# Mutating a nanobody against a Digenea cystatin domain

The target is a cystatin domain-containing protein from Digenea.

Target sequence: MSCFNHCYAHRCFRCKSYRLLFIMMKCGGVGQARAPSAEEKQKLETVLKKALPAHLGSSPTSLEVVQVSTQVVAGTNYFAKVKLPNEYIHTRIYEKLPCHGGELELHSIQRNKTHTDPLVYF

Starting nanobody, numbered sequentially along the chain: QVQLVESGGGLVQPGGSLRLSCAASGFTFEDYDFIWVRQAPGKGPEWIAYIGDGVPSGRDDSTKGRFTISRDNAKNTLYLQMTSLKPEDTALYYCARVARYSDELDYRGPGTQVTVSS

This is the structural model for those sequences.
Amino acid sequence: MSCFNHCYAHRCFRCKSYRLLFIMMKCGGVGQARAPSAEEKQKLETVLKKALPAHLGSSPTSLEVVQVSTQVVAGTNYFAKVKLPNEYIHTRIYEKLPCHGGELELHSIQRNKTHTDPLVYF
Amino acid sequence: QVQLVESGGGLVQPGGSLRLSCAASGFTFEDYDFIWVRQAPGKGPEWIAYIGDGVPSGRDDSTKGRFTISRDNAKNTLYLQMTSLKPEDTALYYCARVARYSDELDYRGPGTQVTVSS
Repeated sequence: MSCFNHCYAHRCFRCKSYRLLFIMMKCGGVGQARAPSAEEKQKLETVLKKALPAHLGSSPTSLEVVQVSTQVVAGTNYFAKVKLPNEYIHTRIYEKLPCHGGELELHSIQRNKTHTDPLVYF
Repeated sequence: QVQLVESGGGLVQPGGSLRLSCAASGFTFEDYDFIWVRQAPGKGPEWIAYIGDGVPSGRDDSTKGRFTISRDNAKNTLYLQMTSLKPEDTALYYCARVARYSDELDYRGPGTQVTVSS
């Protein structure tokens, strides 16, 4: 749903880059896309195996996280490229801070991606 | 205008200590939560420590309890006490404010460089 804010539309703030009025330029950065670490691959694939079927309408027979990039929020947003049997998808997975429970949640997916489509903020 | 400005970085030998400060202005400091973030060259950003109204939370998996966040609401200032510094702690460190209505970070400072080298 759209962001409602008390000054969101043309936020008068600096977040290292002010050439854009976009509030979607996030102060937590978005790292370069890279291969996931073994730990990242395990935790992201674990949550995806549980959560993706509801988003896809069926359980994929295999899945593999092949790229990640991260954004710092109050926690971590993982943007992950996921290889499925017949397509790639991009996913956003939020990891809560440990003091907020530390669980991972699948928040959004983008279907119809290719191996080479860049991971970008969504 | 919201402003966050970090200071206290520099060159330090392994095993040393630094205290980073983040001076805040342009908003009611005590109403917000804050987070320290670091970004090493060629790596993605990494949250380090978080503080709200409750008990501060550090990131034990990467800092091993060596970093402690604190705040002084009377001085509108956030701190990061760093001890037992290692070369892998070399990064740009910045403070960020957590938005009131989401888990997003809505403002950050330009950061202060910490370099740990013999």

All structures and effects on binding described here come from computation, not from experiment.

## Trial 1

The CDR3 mutations p.Leu105Phe and p.Tyr107Trp together score far below the starting design, which serves as the first template. Binder Leu105 rests against target Val72 and Val73, while binder Tyr107 only grazes target Cys27. With both side chains enlarged, the nanobody cannot be placed reliably on the target. A rigid phenyl ring may fit the valines less well than leucine does, but either mutation could be responsible.

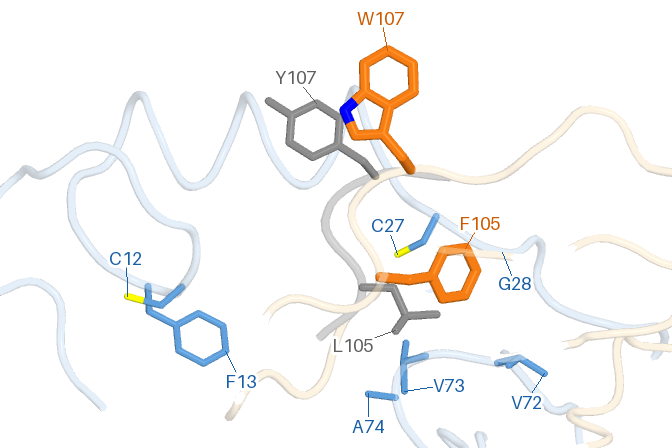
The mutations p.Leu105Phe and p.Tyr107Trp, with old side chains in gray, new ones in orange, and target residues including Cys27, Val72 and Val73 in blue. Each close-up shows one of several predicted models, with close polar atoms joined by dashes; a bond that most other predictions lack is treated as absent in the text.

## Trial 2

Predicted binding is greatly reduced by p.Tyr50Ser in CDR2 combined with p.Tyr107Val in CDR3. In the template, binder Tyr50 lies against a target loop at Leu97, Cys99 and His100. Serine is probably too small to cover that surface, although the loss of the second aromatic ring may also matter. No dependable binding arrangement emerges.

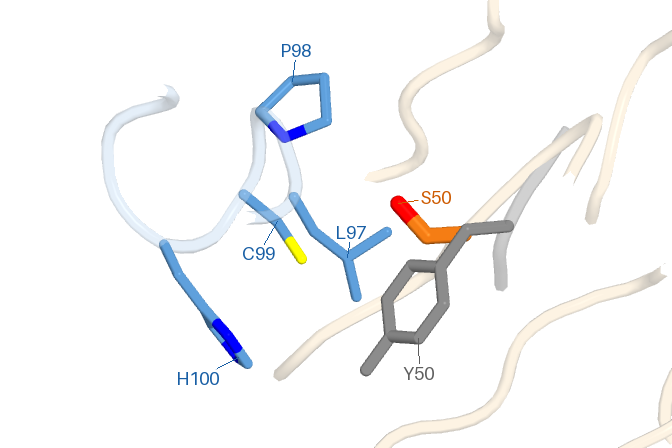
The p.Tyr50Ser site beside target Leu97, Pro98, Cys99 and His100.

## Trial 3

With p.Pro56Ile in CDR2 and p.Tyr101Asp in CDR3, the design scores above the template. Neither original residue has a lasting contact with the target. Afterward, binder Ile56 just brushes target Cys99, and binder Asp101 still has no steady partner, so these contacts do not explain the gain. Removing proline may let CDR2 settle differently. Both mutations enter the template.

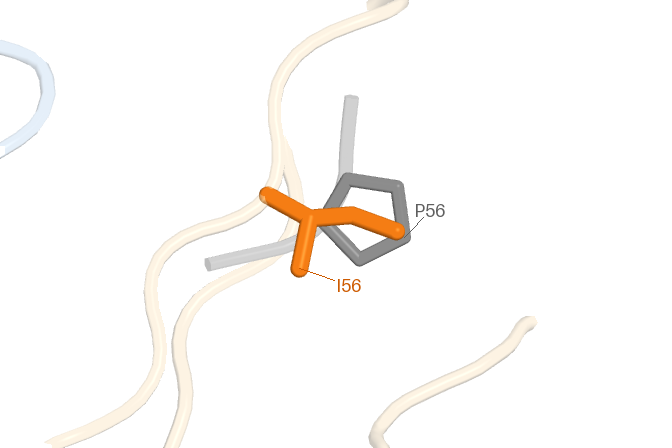
The p.Pro56Ile site, with no target residue near enough to be drawn.

## Trial 4

The single CDR3 mutation p.Ser102Tyr reduces predicted binding. Binder Ser102 has no consistent target contact, and the tyrosine only skims target Ala74 and Tyr94 while the nanobody shifts position. The added ring seems to disturb the existing fit without supplying much packing in return.

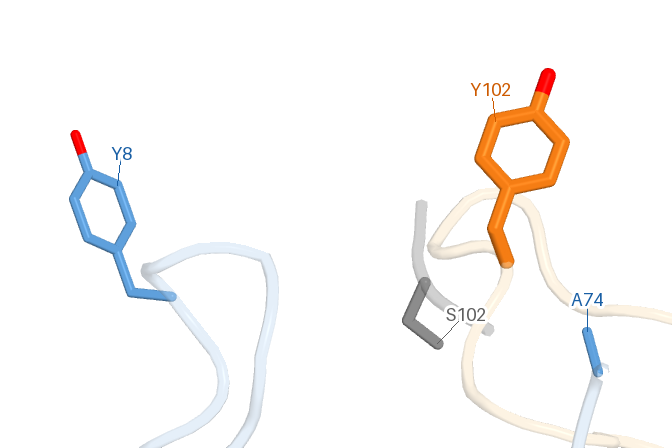
The mutation p.Ser102Tyr with target Tyr8 and Ala74.

## Trial 5

On its own, p.Tyr50Trp in CDR2 scores far below the template. The tyrosine covers target Leu97, Cys99 and His100, whereas the tryptophan variant yields no trustworthy complex. Aromatic character alone appears insufficient: tryptophan is larger, differently shaped and lacks the hydroxyl, any of which could make it a poorer match for this loop.

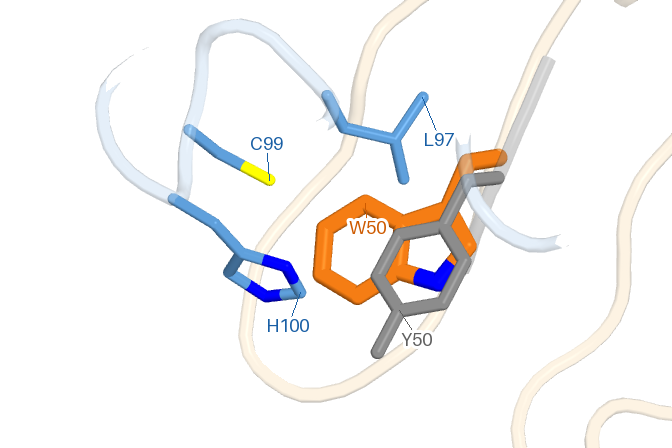
A view of p.Tyr50Trp with target Leu97, Cys99 and His100.

## Trial 6

Introducing p.Ser57Trp in CDR2 and p.Ser102Trp in CDR3 sharply reduces predicted binding. Binder Ser57 sits against target Cys99 and hydrogen-bonds to its backbone, while binder Ser102 has no steady partner. The variant's placement is uncertain. A small hydroxyl can approach a backbone in a way that a bulky indole may not, but trial 4 suggests that a large ring at position 102 is also costly.

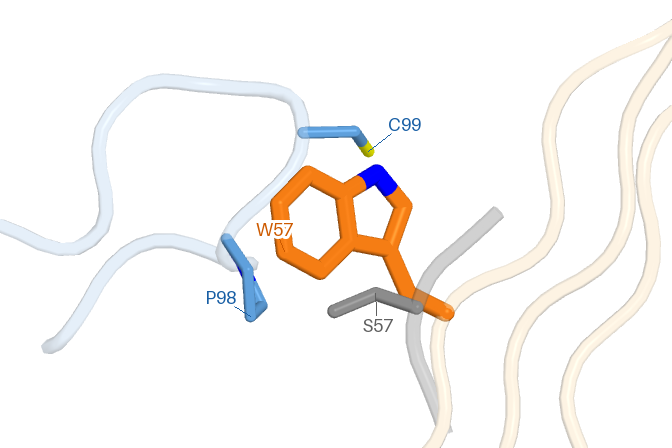
The p.Ser57Trp site next to target Pro98 and Cys99.

## Trial 7

The CDR2 pair p.Tyr50Arg and p.Arg59Leu scores far below the template. Binder Tyr50 spans target Leu97, Cys99 and His100, whereas binder Arg59 hardly reaches target Thr76. No reliable complex is predicted after the change. Trading a flat ring for a flexible, charged chain plausibly spoils the packing on the loop, though the two mutations cannot be judged separately.

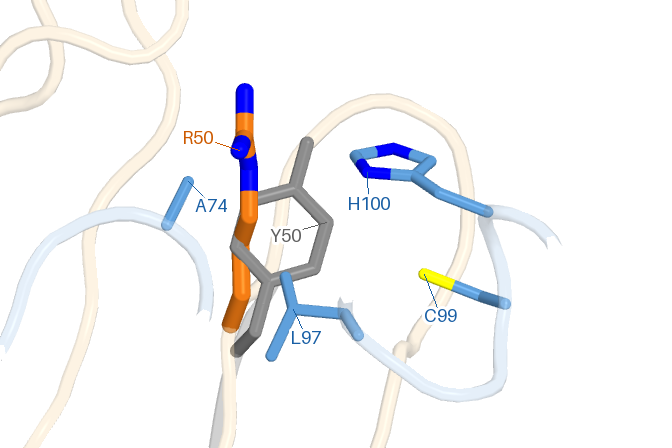
The p.Tyr50Arg variant laid onto the template's pose, with target Ala74, Leu97, Cys99 and His100.

## Trial 8

Predicted binding is strongly reduced when CDR3 receives p.Val98Gly and p.Tyr107Ser. Binder Val98 contacts target Ala74. In this template's model, binder Tyr107 also lies against target Asn5 and His6 and hydrogen-bonds to the latter. The variant finds no convincing position, perhaps because both mutations remove packing surface and glycine also loosens the loop.

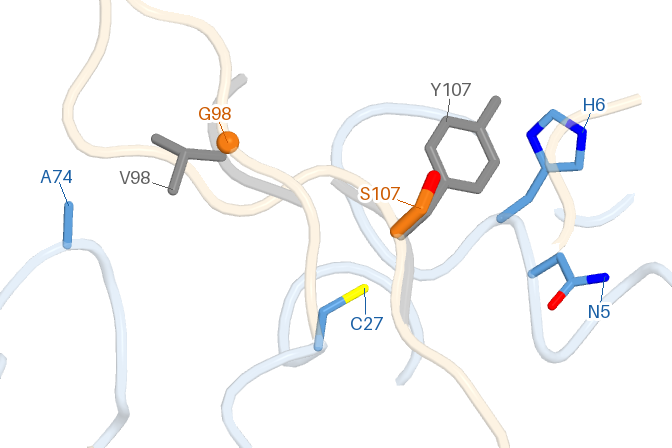
The mutations p.Val98Gly and p.Tyr107Ser overlaid on the template's pose, with target Asn5, His6, Cys27 and Ala74.

## Trial 9

A design carrying p.Ser57Arg in CDR2 scores far below the template. Arginine still touches target Cys99 but lacks the serine's hydrogen bond to that residue's backbone, and binder Tyr50 loses its contact with target His100. Because this mutation stands alone, it supports the idea that position 57 suits a small polar side chain. It also shows how one substitution can disturb another residue's packing.

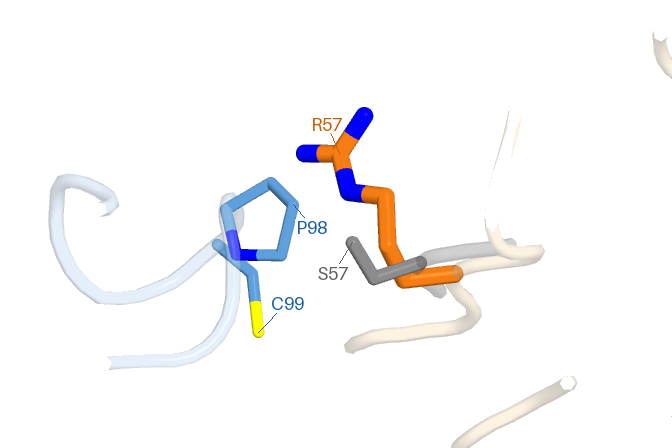
The mutation p.Ser57Arg beside target Pro98 and Cys99.

## Trial 10

The CDR3 mutation p.Asp103Val improves predicted binding. Binder Asp103 forms a backbone-to-backbone hydrogen bond with target Ala74, and it both touches and hydrogen-bonds to target Tyr94. Valine keeps the backbone bond and the packing against the tyrosine, gives up the other hydrogen bond, and adds contact with target Val73.

This largely nonpolar patch probably accommodates a branched hydrocarbon more readily than a carboxylate, which is costly to take out of water. A hydrogen bond can therefore be worth trading away. Val103 joins the template.

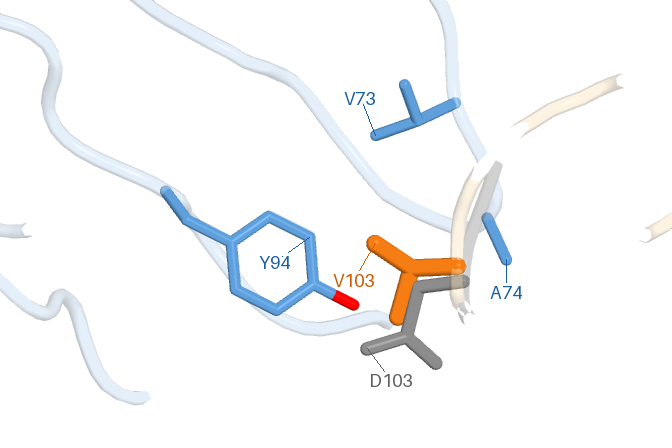
The p.Asp103Val site among target Val73, Ala74 and Tyr94.

## Trial 11

Together, p.Arg59Gln in CDR2 and p.Leu105Gly in CDR3 score far below the template. Binder Arg59 only grazes target Thr76, but binder Leu105 now nestles against target Cys27, Val72 and Val73. The variant cannot be positioned with confidence. Deleting the leucine side chain from this hydrophobic cluster is the likelier cause, although it is not tested alone.

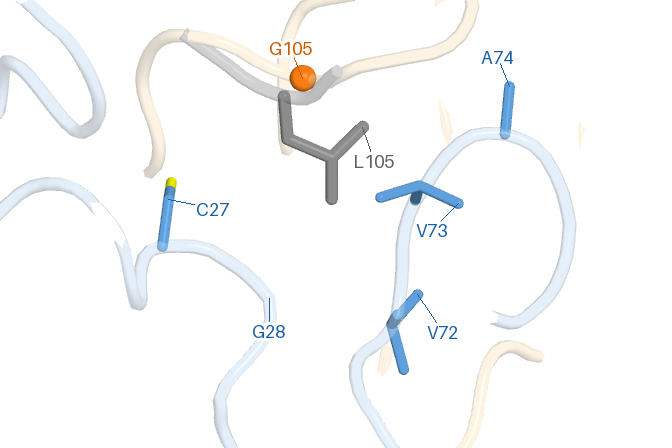
The p.Leu105Gly variant superimposed on the template's pose, with target residues including Cys27, Val72 and Val73.

## Trial 12

Combining p.Gly54Thr and p.Arg59Phe in CDR2 greatly reduces predicted binding. The original residues make faint contacts with target Cys99 and Thr76, respectively, and neither replacement holds a steady one. The binder's framework Tyr94 gains a hydrogen bond to the backbone of target Gly28. However, binder Tyr50 loses its packing on target Cys99, and binder Asp53 loses a hydrogen bond to target His100. The harm may be indirect, through a change in how CDR2 meets the target loop.

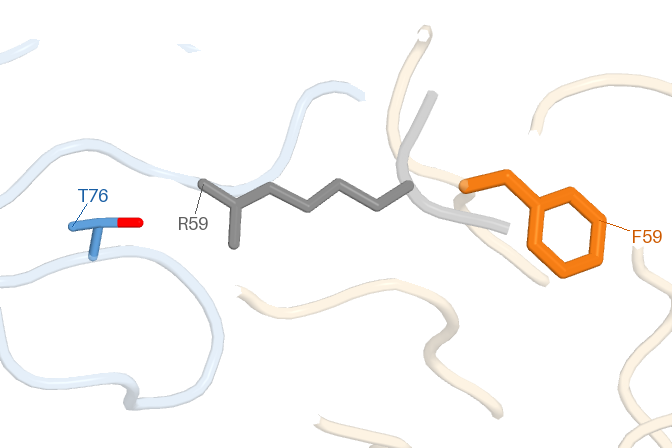
A view of p.Arg59Phe with target Thr76.

## Trial 13

The CDR2 mutations p.Val55Ser and p.Gly58Ile score above the template. Binder Val55 has no stable contact, whereas its serine replacement settles against target Cys99. Position 58 lacks a steady partner before and after. Nearby, binder Ser57 gains packing on target Leu97 and Cys99 and recovers its hydrogen bond to the Cys99 backbone, which the preceding template lacks.

In exchange, binder Trp47 and Ile56 lose contact with target Gly75 and Leu97, respectively, and the bond from binder Asp53 to target His100 disappears. The pair may seat CDR2 more favorably around Cys99, but neither mutation can take the credit alone. Both are carried forward.

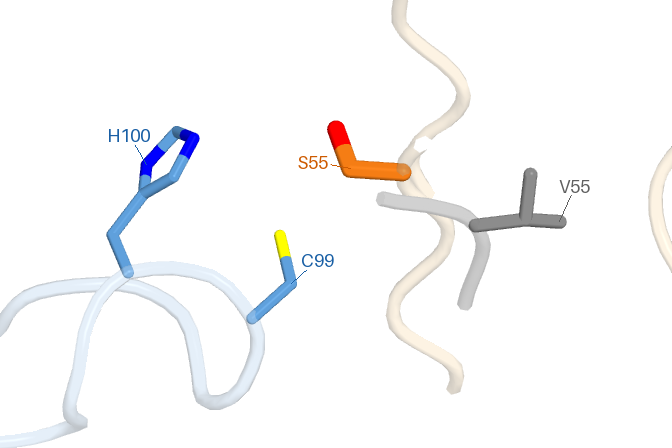
The p.Val55Ser site near target Cys99 and His100.

## Trial 14

With p.Val103Ile and p.Asp106Phe in CDR3, predicted binding is much reduced. Binder Ile103 keeps the contacts with target Val73 and Tyr94 and the backbone bond to target Ala74, but no longer packs against that alanine. Binder position 106 swaps a marginal contact with target Cys27 for one with target Met25, and binder Trp47 regains target Gly75. These modest differences do not account for so large a drop.

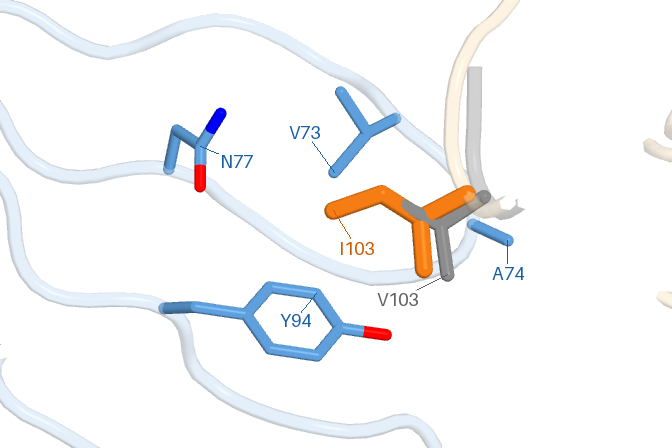
The mutation p.Val103Ile with target Val73, Ala74, Asn77 and Tyr94.

## Trial 15

The adjacent CDR3 mutations p.Asp106Pro and p.Tyr107Arg score far below the template. Both original residues merely brush target Cys27. In the variant the nanobody shifts, its Pro106 meets target Val72 and Val73, and its Arg107 has no steady partner.

Binder Arg100 now touches target His100, and the backbones of binder Ser102 and Val103 hydrogen-bond to target Ala74 and Asn77, respectively. Meanwhile, binder Pro45, Ser57 and Val103 lose their respective contacts with target Gly29, Leu97 and Val73. Proline may redirect CDR3 into an arrangement whose new contacts do not repay those lost.

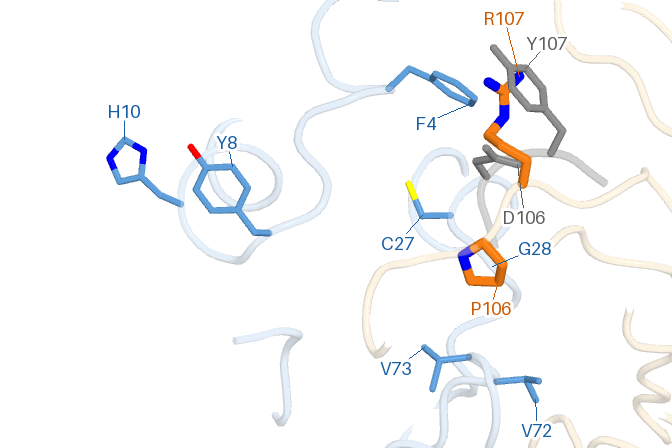
The mutations p.Asp106Pro and p.Tyr107Arg, with target residues including Cys27, Val72 and Val73.

## Trial 16

Pairing p.Tyr50Trp in CDR2 with p.Asp106Glu in CDR3 reduces predicted binding. Here tryptophan reaches the same target residues as tyrosine (Leu97, Cys99 and His100), and glutamate grazes target Cys27 just as aspartate does. Binder Ser55, however, loses its contact with target Cys99, possibly because the larger ring alters the local fit. The penalty is milder than in trial 5, but both the template and the accompanying mutation differ.

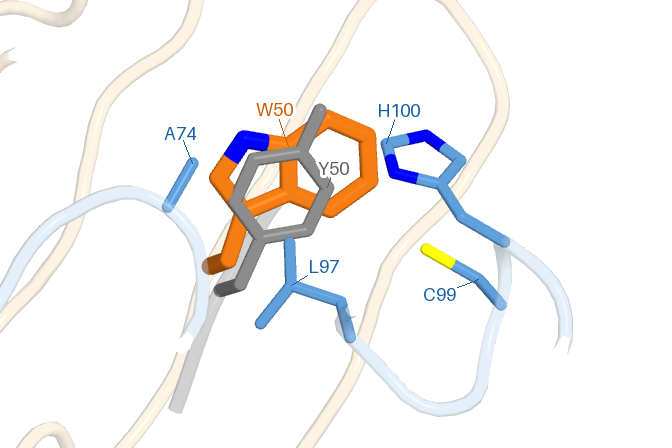
The p.Tyr50Trp site beside target Ala74, Leu97, Cys99 and His100.

## Trial 17

Predicted binding is essentially unchanged by p.Tyr107His in CDR3. Both side chains make only glancing contact with target Cys27, so exchanging one polar ring for another probably alters little. The contacts with target Asn5 and His6 described in trial 8 are absent from this template, which keeps its tyrosine.

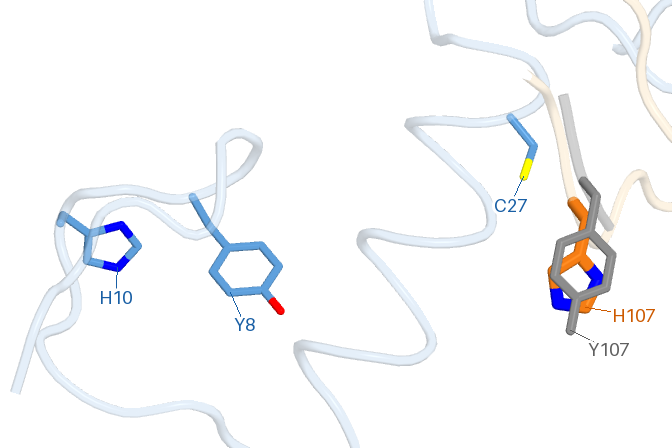
A view of p.Tyr107His with target Tyr8, His10 and Cys27.

## Trial 18

A variant with p.Tyr50Ser in CDR2 and p.Leu105Ser in CDR3 scores far below the template. Binder Tyr50 covers target Leu97, Cys99 and His100, and binder Leu105 covers target Cys27, Val72 and Val73. With serine at both positions, no credible complex is obtained, presumably because two separate patches lose nonpolar packing at once.

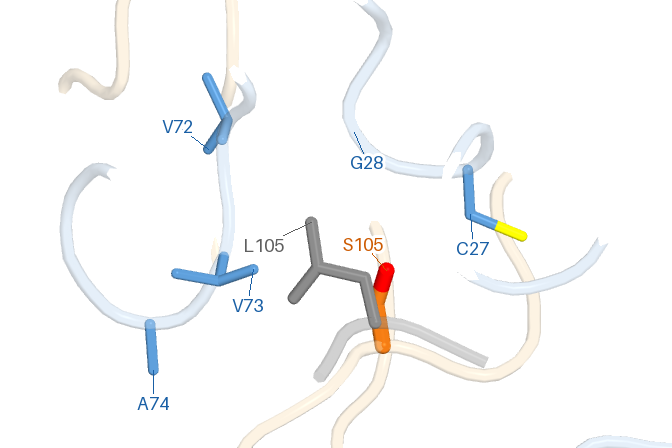
The p.Leu105Ser variant placed on the template's pose, with target residues including Cys27, Val72 and Val73.

## The resulting design

The best design is the template from trial 13, which carries p.Val55Ser, p.Pro56Ile, p.Gly58Ile, p.Tyr101Asp and p.Asp103Val. It scores far above the starting nanobody, and its interface is predicted with moderate confidence.

Final sequence: QVQLVESGGGLVQPGGSLRLSCAASGFTFEDYDFIWVRQAPGKGPEWIAYIGDGSISIRDDSTKGRFTISRDNAKNTLYLQMTSLKPEDTALYYCARVARDSVELDYRGPGTQVTVSS

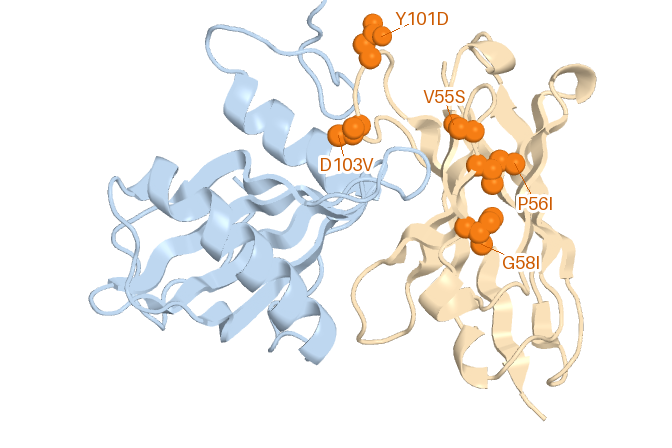
The whole final complex, with the target in pale blue, the binder in pale orange, and side chains that differ from the start as orange spheres.

## What this target wants from a binder

The predictions favor a binder that covers two patches. The first, around target Cys27, Val72, Val73, Ala74 and Tyr94, suits compact aliphatic side chains: binder Val98, Val103 and Leu105, with a backbone hydrogen bond from position 103 to target Ala74. The binder's framework Val37, Pro45 and Arg108 add packing, though no trial varies them.

At the second patch, the target loop from Leu97 to His100, the models favor tyrosine at binder position 50 and a small hydrogen-bonding serine at 57, supported by binder Trp47 and Ser55. Binder Ser55, Ile56, Ile58 and Asp101 arrive in favorable pairs, so their individual value is unresolved. Position 107 accepts histidine as well as tyrosine.

The predictions argue against replacing binder Tyr50 or putting bulky side chains at positions 57 and 102. Designs that alter binder Arg59, Val98, Leu105 or Asp106 also score lower, although that evidence comes entirely from paired mutations.